User: The target is a DUF4440 domain-containing protein: MAKTRPHSDTELLNALLECEARVWQALQTGDSAADAALLSADFLGVYPDGFAGREDHVAQISAGASIDRYEITDAKVRAMGQDHGLLSYRALYSRCGKEVEEVMYVSSIWQRSDAGWVNTFSQDTPALGPERETN

The starting minibinder is: SEGLSREGREEALAEARRRQRLAAELIAEVQAHAARYGLTSSEDRGYLRAVRFLLEGTEDRGERRALLEELLERRPDASEKFRAVVRAMLEDL

Modelled complex:
């Protein structure tokens, strides 16, 4: 077979983590072309201020870099049939221009295509995080 | 350097709730201006989402002013409606 699907959850996890990192890297650099290439035409984002389509997401990034640092931990994956995977994880991140770190939980759905993977869904769940901890 | 006491945990939760309320108020402010000025394009909505994202958690008036002024400078090609929203936010400071 010319291409094989990931055979284990570990292989799927690694593939989707690589894809997800490219979205975060687009946020770090303000690279809206890279972002657009990763999103499906019918992409749906679910965020604290409402829904965002592909064009909304790309436009937000074209305003410039928004993320300084990020770290993905506690990642989990679920195969959703043969061509989709759900990736959920904890993100520790900082916004550009801010020292404080924040935590959110993210769920993203990726769809396999002949050219790779495309992000069709993402949802952010803000959480209490280290940026609000005090001694 | 002690670990968190009961009082320390209660203070941390109160601060988190306060910050959540401020974030919700900012979202509401941005959405109200979007409606008032008739911002309907995906481009304008994306720019306002960037405004909200970068201002969230910034309470100092001087820092907020600097961020809003920088956003206007970054996007000289932004719509007049977008610029009107940012100016209204600047006047509210």

Every structure and binding effect here is computed, not measured. What does F53→D do to the binder?

Expert: This mutant is predicted to bind far more weakly. F53, in the binder's second helix, rests against target S66, I67 and R95, and its backbone hydrogen-bonds to R95. With aspartate, no reliable complex emerges. A short, charged side chain probably cannot replace the ring's packing, even with an arginine nearby.

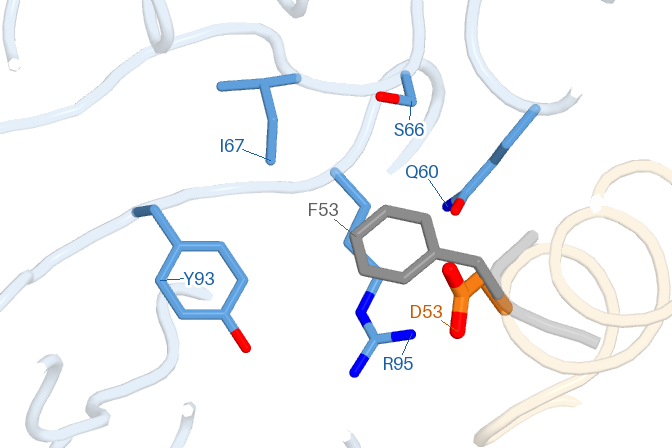
F53→D is overlaid on the parent's pose, with the old side chain gray, the new one orange, and target residues including S66, I67 and R95 blue. Each close-up shows one of several predicted models, with close polar atoms joined by dashes; the text follows the consensus of the predictions, so the two can differ.

User: What about S42→R/R49→E?

Expert: It comes out far behind in the prediction. In the parent's helix 2, S42 touches target E55 and hydrogen-bonds to D56. Binder R49 forms a salt bridge with target D49, contacts Q60 and hydrogen-bonds to the F51 backbone. The mutant has no dependable placement. Glutamate may be repelled by target D49, but this pair cannot show which mutation is responsible.

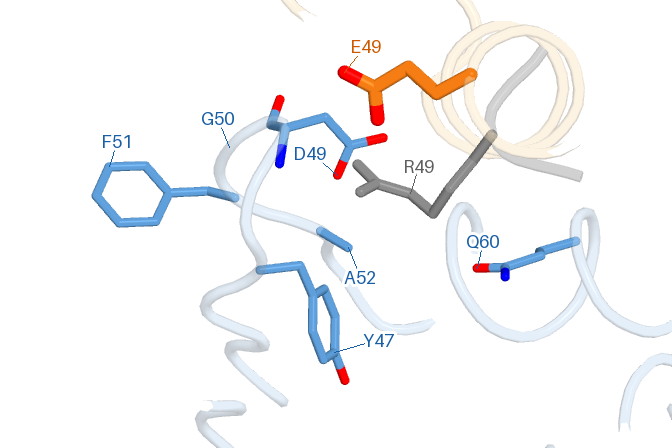
R49→E is laid onto the parent's pose beside target D49, F51 and Q60.

User: And F53→Y/R75→A?

Expert: This is a much poorer predicted binder, with no clear bound arrangement. Tyrosine adds a hydroxyl to the ring that sits against target S66, I67 and R95. Alanine removes a binder loop side chain that hydrogen-bonds to the backbone of target S62. Either change, or both, could be costly.

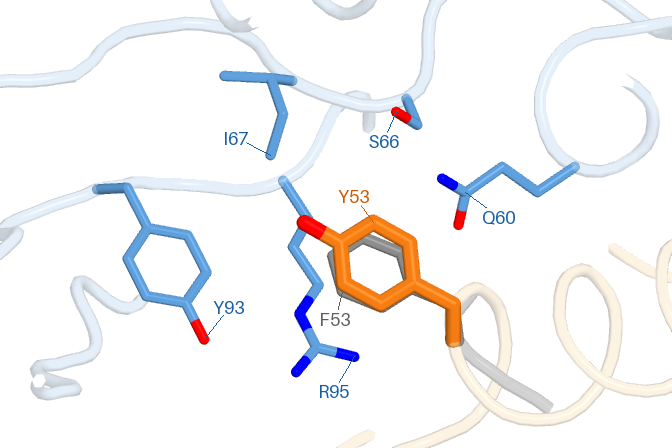
F53→Y is shown with target S66, I67, Y93 and R95.

User: How does F53→R fare?

Expert: It is predicted to bind much more weakly, and its position on the target is uncertain. Arginine would replace the aromatic packing with a positive charge near target R95, which is plausibly unfavorable.

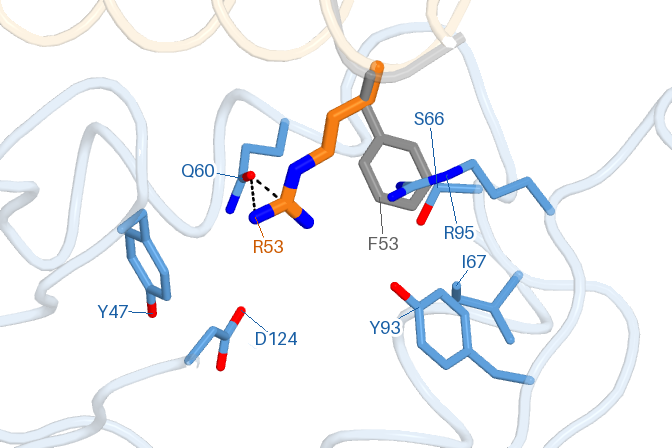
F53→R appears among target residues including I67, R95 and D124.

User: What happens with F53→I?

Expert: The mutant falls far behind in the prediction, again without a trustworthy complex. Isoleucine is nonpolar, so hydrophobicity alone seems insufficient. The surface formed by target S66, I67 and R95 probably suits the reach and flat shape of phenylalanine.

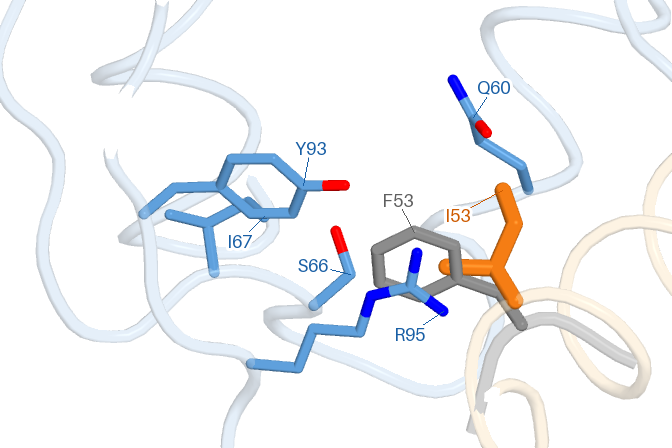
F53→I is drawn beside target S66, I67 and R95.

User: What does S42→R do alone?

Expert: It makes a far poorer predicted binder. Serine's contacts with target E55 and D56 give way to no well-defined binding mode. Arginine would complement those acids in charge, so its size is the likelier problem. Since this mutation is so damaging alone, the earlier pair says little about R49→E.

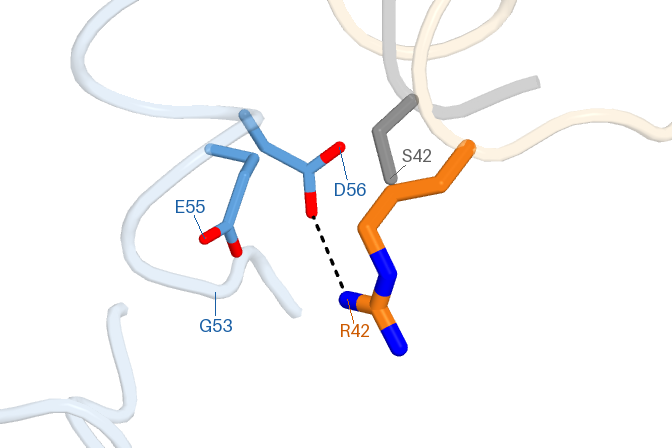
S42→R is shown near target G53, E55 and D56.

User: How about S42→P/L71→V?

Expert: This mutant is predicted to bind more tightly and becomes the parent. P42 keeps the contact with target E55 but gives up the hydrogen bond to D56. Binder position 71, in helix 3, makes no consistent target contact with either side chain. Proline may steady the first turn of helix 2, and valine may adjust the binder's own packing, but the contacts do not explain the gain and neither mutation can be credited alone.

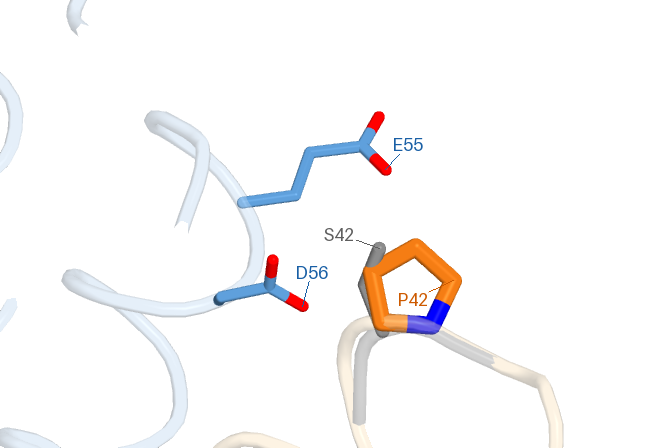
S42→P appears alongside target E55 and D56.

User: What is the effect of I27→T?

Expert: It comes out behind in the prediction. I27, in binder helix 1, lies against target P48 and D49, whereas threonine reaches only D49. The smaller, more polar side chain probably sacrifices useful nonpolar contact with the proline ring.

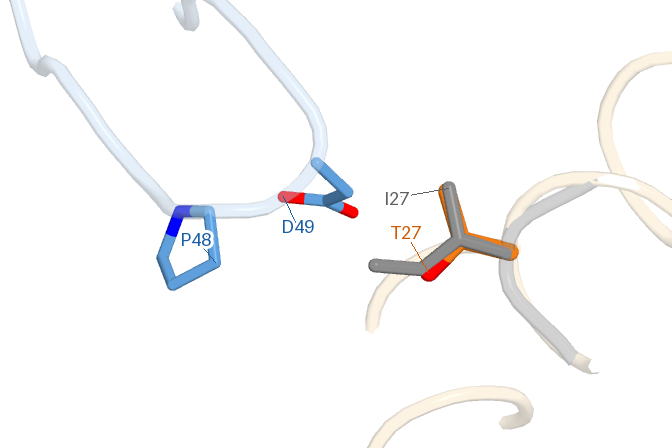
I27→T is drawn with target P48 and D49.

User: And L54→K?

Expert: It is a better predicted binder, so K54 is carried forward. Leucine at this helix 2 position leans on target S66, while lysine only grazes A65. Nearby, the backbone of binder G57 gains a hydrogen bond to target K98. The benefit may come from a small shift in the adjoining binder loop, since lysine itself touches so little.

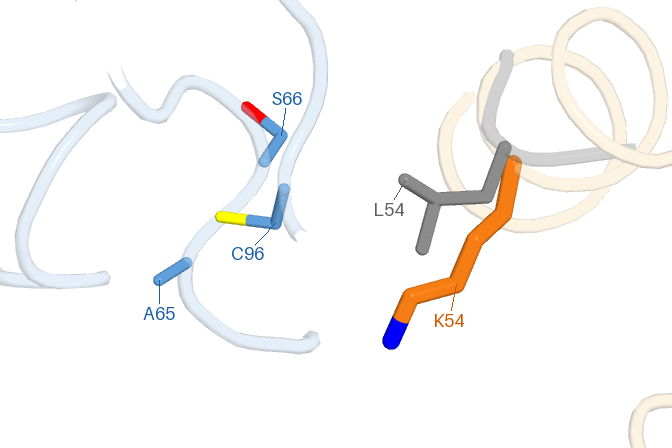
L54→K is shown beside target A65, S66 and C96.

User: What does P42→Y do?

Expert: The mutant is predicted to bind far more weakly. Tyrosine touches target D56 as well as proline's partner E55, but the hydrogen bond from binder G57 to target K98 disappears. Extra contact need not help: a bulky ring here may disturb how helix 2 sits.

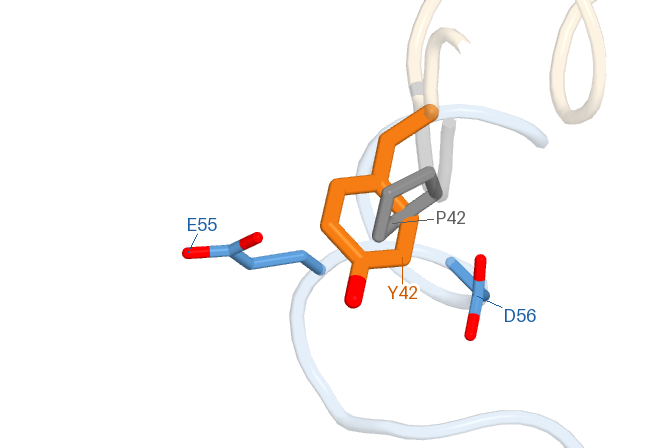
P42→Y appears next to target E55 and D56.

User: And P42→R?

Expert: It also lands far behind in the prediction. Where proline simply rests on target E55, arginine forms a salt bridge with it and touches D56. Taken with the serine, proline and tyrosine results, this suggests that compactness matters more here than charge pairing.

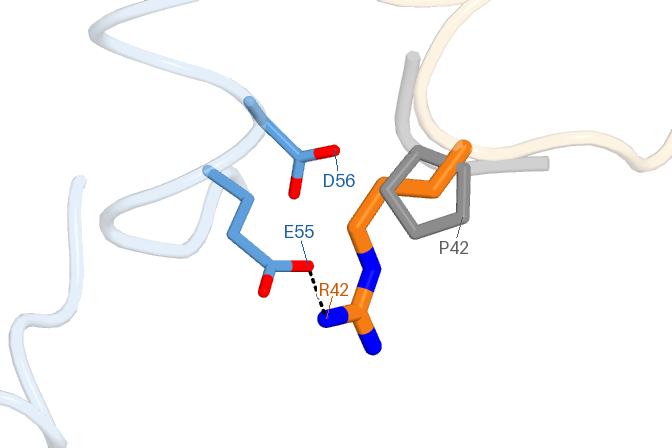
P42→R is displayed with target E55 and D56.

User: What about Y47→A in the binder?

Expert: Predicted binding is about the same, and the parent stays. Binder Y47, in helix 2, sits against target A63. Alanine only brushes target A59 and Q60, and binder G57 loses its hydrogen bond to target K98. The large ring appears dispensable.

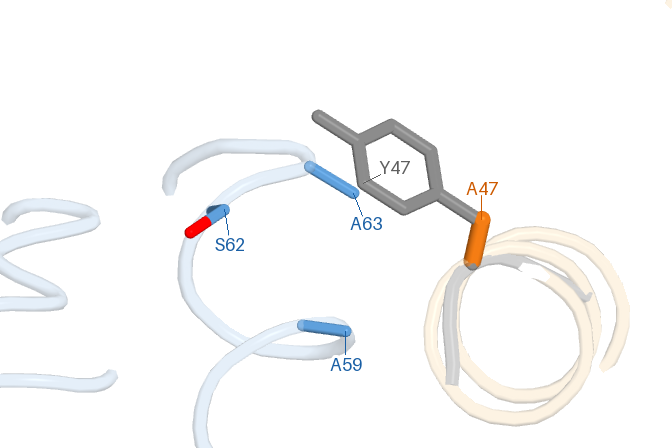
Binder Y47→A is shown near target A59, S62 and A63.

User: How does E56→Q compare?

Expert: It comes out level in the prediction and is not kept. In the binder loop after helix 2, glutamine still lies against target R95 but loses glutamate's salt bridge to it. Binder Y47 also leaves target A63. The charge pair seems to add little, perhaps because water competes for it.

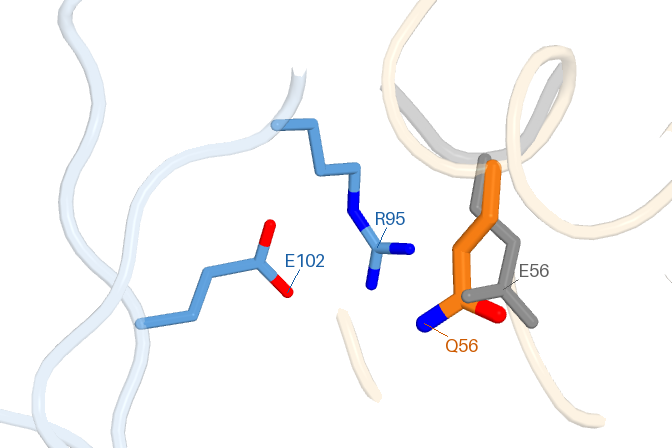
E56→Q is drawn with target R95 and E102.

User: What happens with I27→M/A50→T?

Expert: This is a much poorer predicted binder, and it cannot be placed reliably. In the parent, I27 meets target P48 and D49, while A50 in helix 2 meets target Q60. Flexible methionine may fit less well, or branched threonine may crowd Q60; their effects cannot be separated.

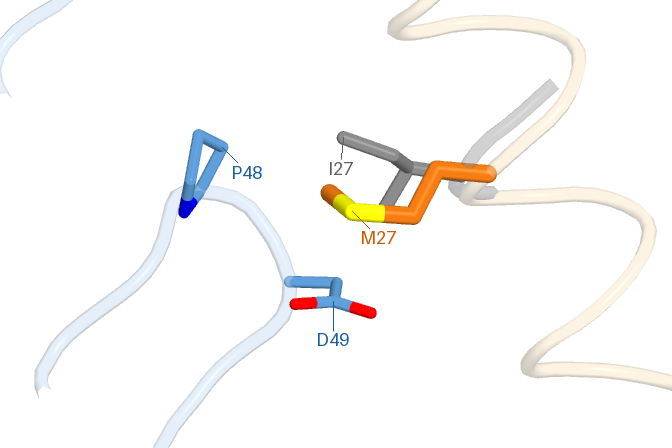
I27→M is overlaid on the parent's pose by target P48 and D49.

User: And T58→I?

Expert: Predicted binding is essentially unchanged, so T58 stays. Isoleucine in this binder loop makes fuller contact with target K98, which threonine only skims. The backbones of binder K54 and E56 gain hydrogen bonds to K98, while G57 loses its own. Binder E56 also nears the like-charged target E102, and binder Y47 loses contact with target A63. These gains and losses may cancel.

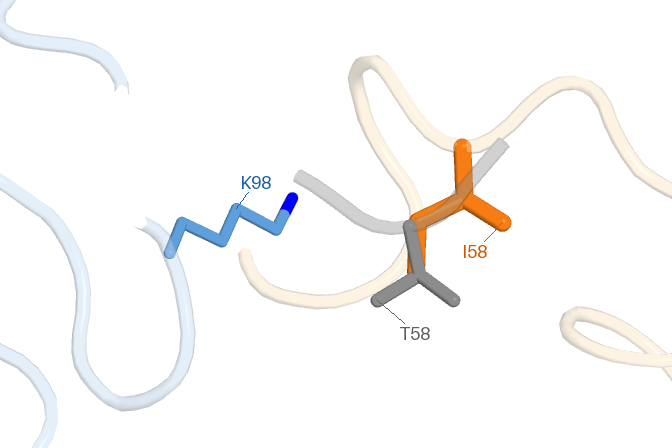
T58→I is shown beside target K98.

User: What does R45→Q/R49→W do?

Expert: It is predicted to bind much more weakly, with no convincing complex. In the parent, R45 and R49 of helix 2 form salt bridges with target D56 and D49, respectively, and R49 also engages target Q60 and the F51 backbone. Removing both positive charges from this acidic patch is a likely cause, though tryptophan's bulk could contribute, and neither mutation is isolated.

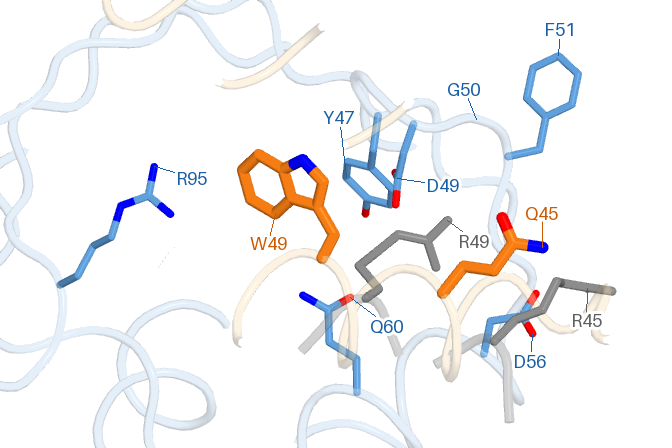
R45→Q/R49→W is laid onto the parent's pose near target D49, F51, D56 and Q60.

User: How about Y47→T in the binder?

Expert: It roughly ties with the parent in the prediction and is not carried forward. Tyrosine's packing against target A63 becomes glancing contact with A59, Q60 and A63. Binder R45 gains a hydrogen bond to the target F51 backbone, with no evident net benefit.

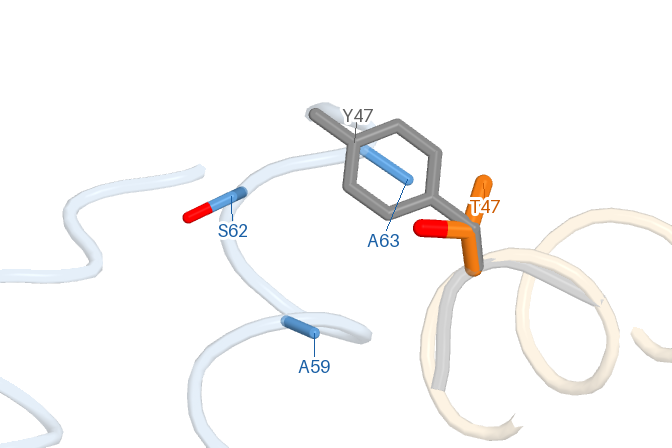
Binder Y47→T appears with target A59, S62 and A63.

User: And Y47→L?

Expert: This mutant comes out ahead in the prediction and becomes the parent. Leucine trades tyrosine's packing on target A63 for light touches on A59, Q60, S62 and A63. Binder R49 now contacts the target's own Y47, and binder K54 meets target A63 and hydrogen-bonds to the A65 backbone, although binder G57 loses its bond to target K98. Since alanine and threonine bring no gain, leucine's intermediate size and preference for helices may help its neighbors settle against the target.

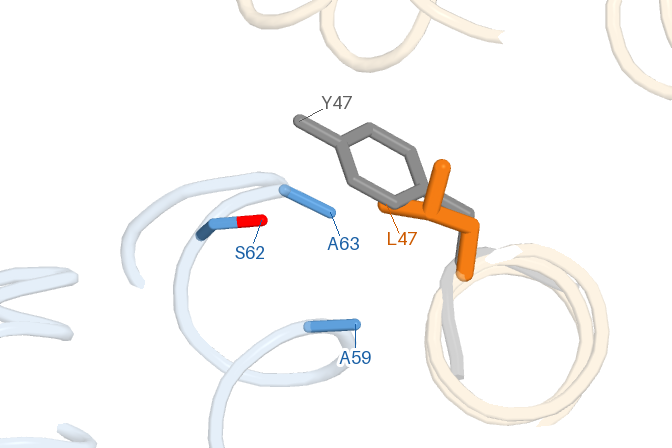
Binder Y47→L is drawn beside target A59, S62 and A63.

User: Which design is best overall, and what does this target want from a binder?

Expert: The best carries S42→P/Y47→L/L54→K/L71→V and is predicted to bind far more tightly than the start, with a confidently modelled interface. Its sequence is: SEGLSREGREEALAEARRRQRLAAELIAEVQAHAARYGLTSPEDRGLLRAVRFKLEGTEDRGERRALLEEVLERRPDASEKFRAVVRAMLEDL

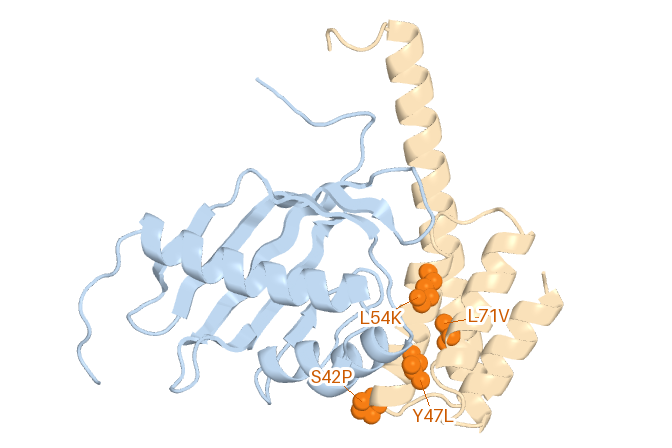
The whole complex shows the target in pale blue and the binder in pale orange, with side chains that differ from the start as orange spheres.

The predictions favor an interface carried by binder helix 2. Phenylalanine at 53 fits against target S66, I67 and R95, where aspartate, arginine and isoleucine all do much worse. Binder R45, R49 and R52 pair with target D56 and D49, though their individual contributions are untested. From helix 1, isoleucine at 27 covers target P48 and D49, and A16 touches target L128.

They also favor a compact residue at binder position 42, with proline doing best in company with V71, along with leucine at 47 and lysine at 54. Binder loop positions 56 and 58 tolerate the substitutions tried. The changes to avoid are bulk at 42 even when it offers a salt bridge, loss of the ring at 53, a small polar residue at 27, and replacing the arginines at 45 and 49 together.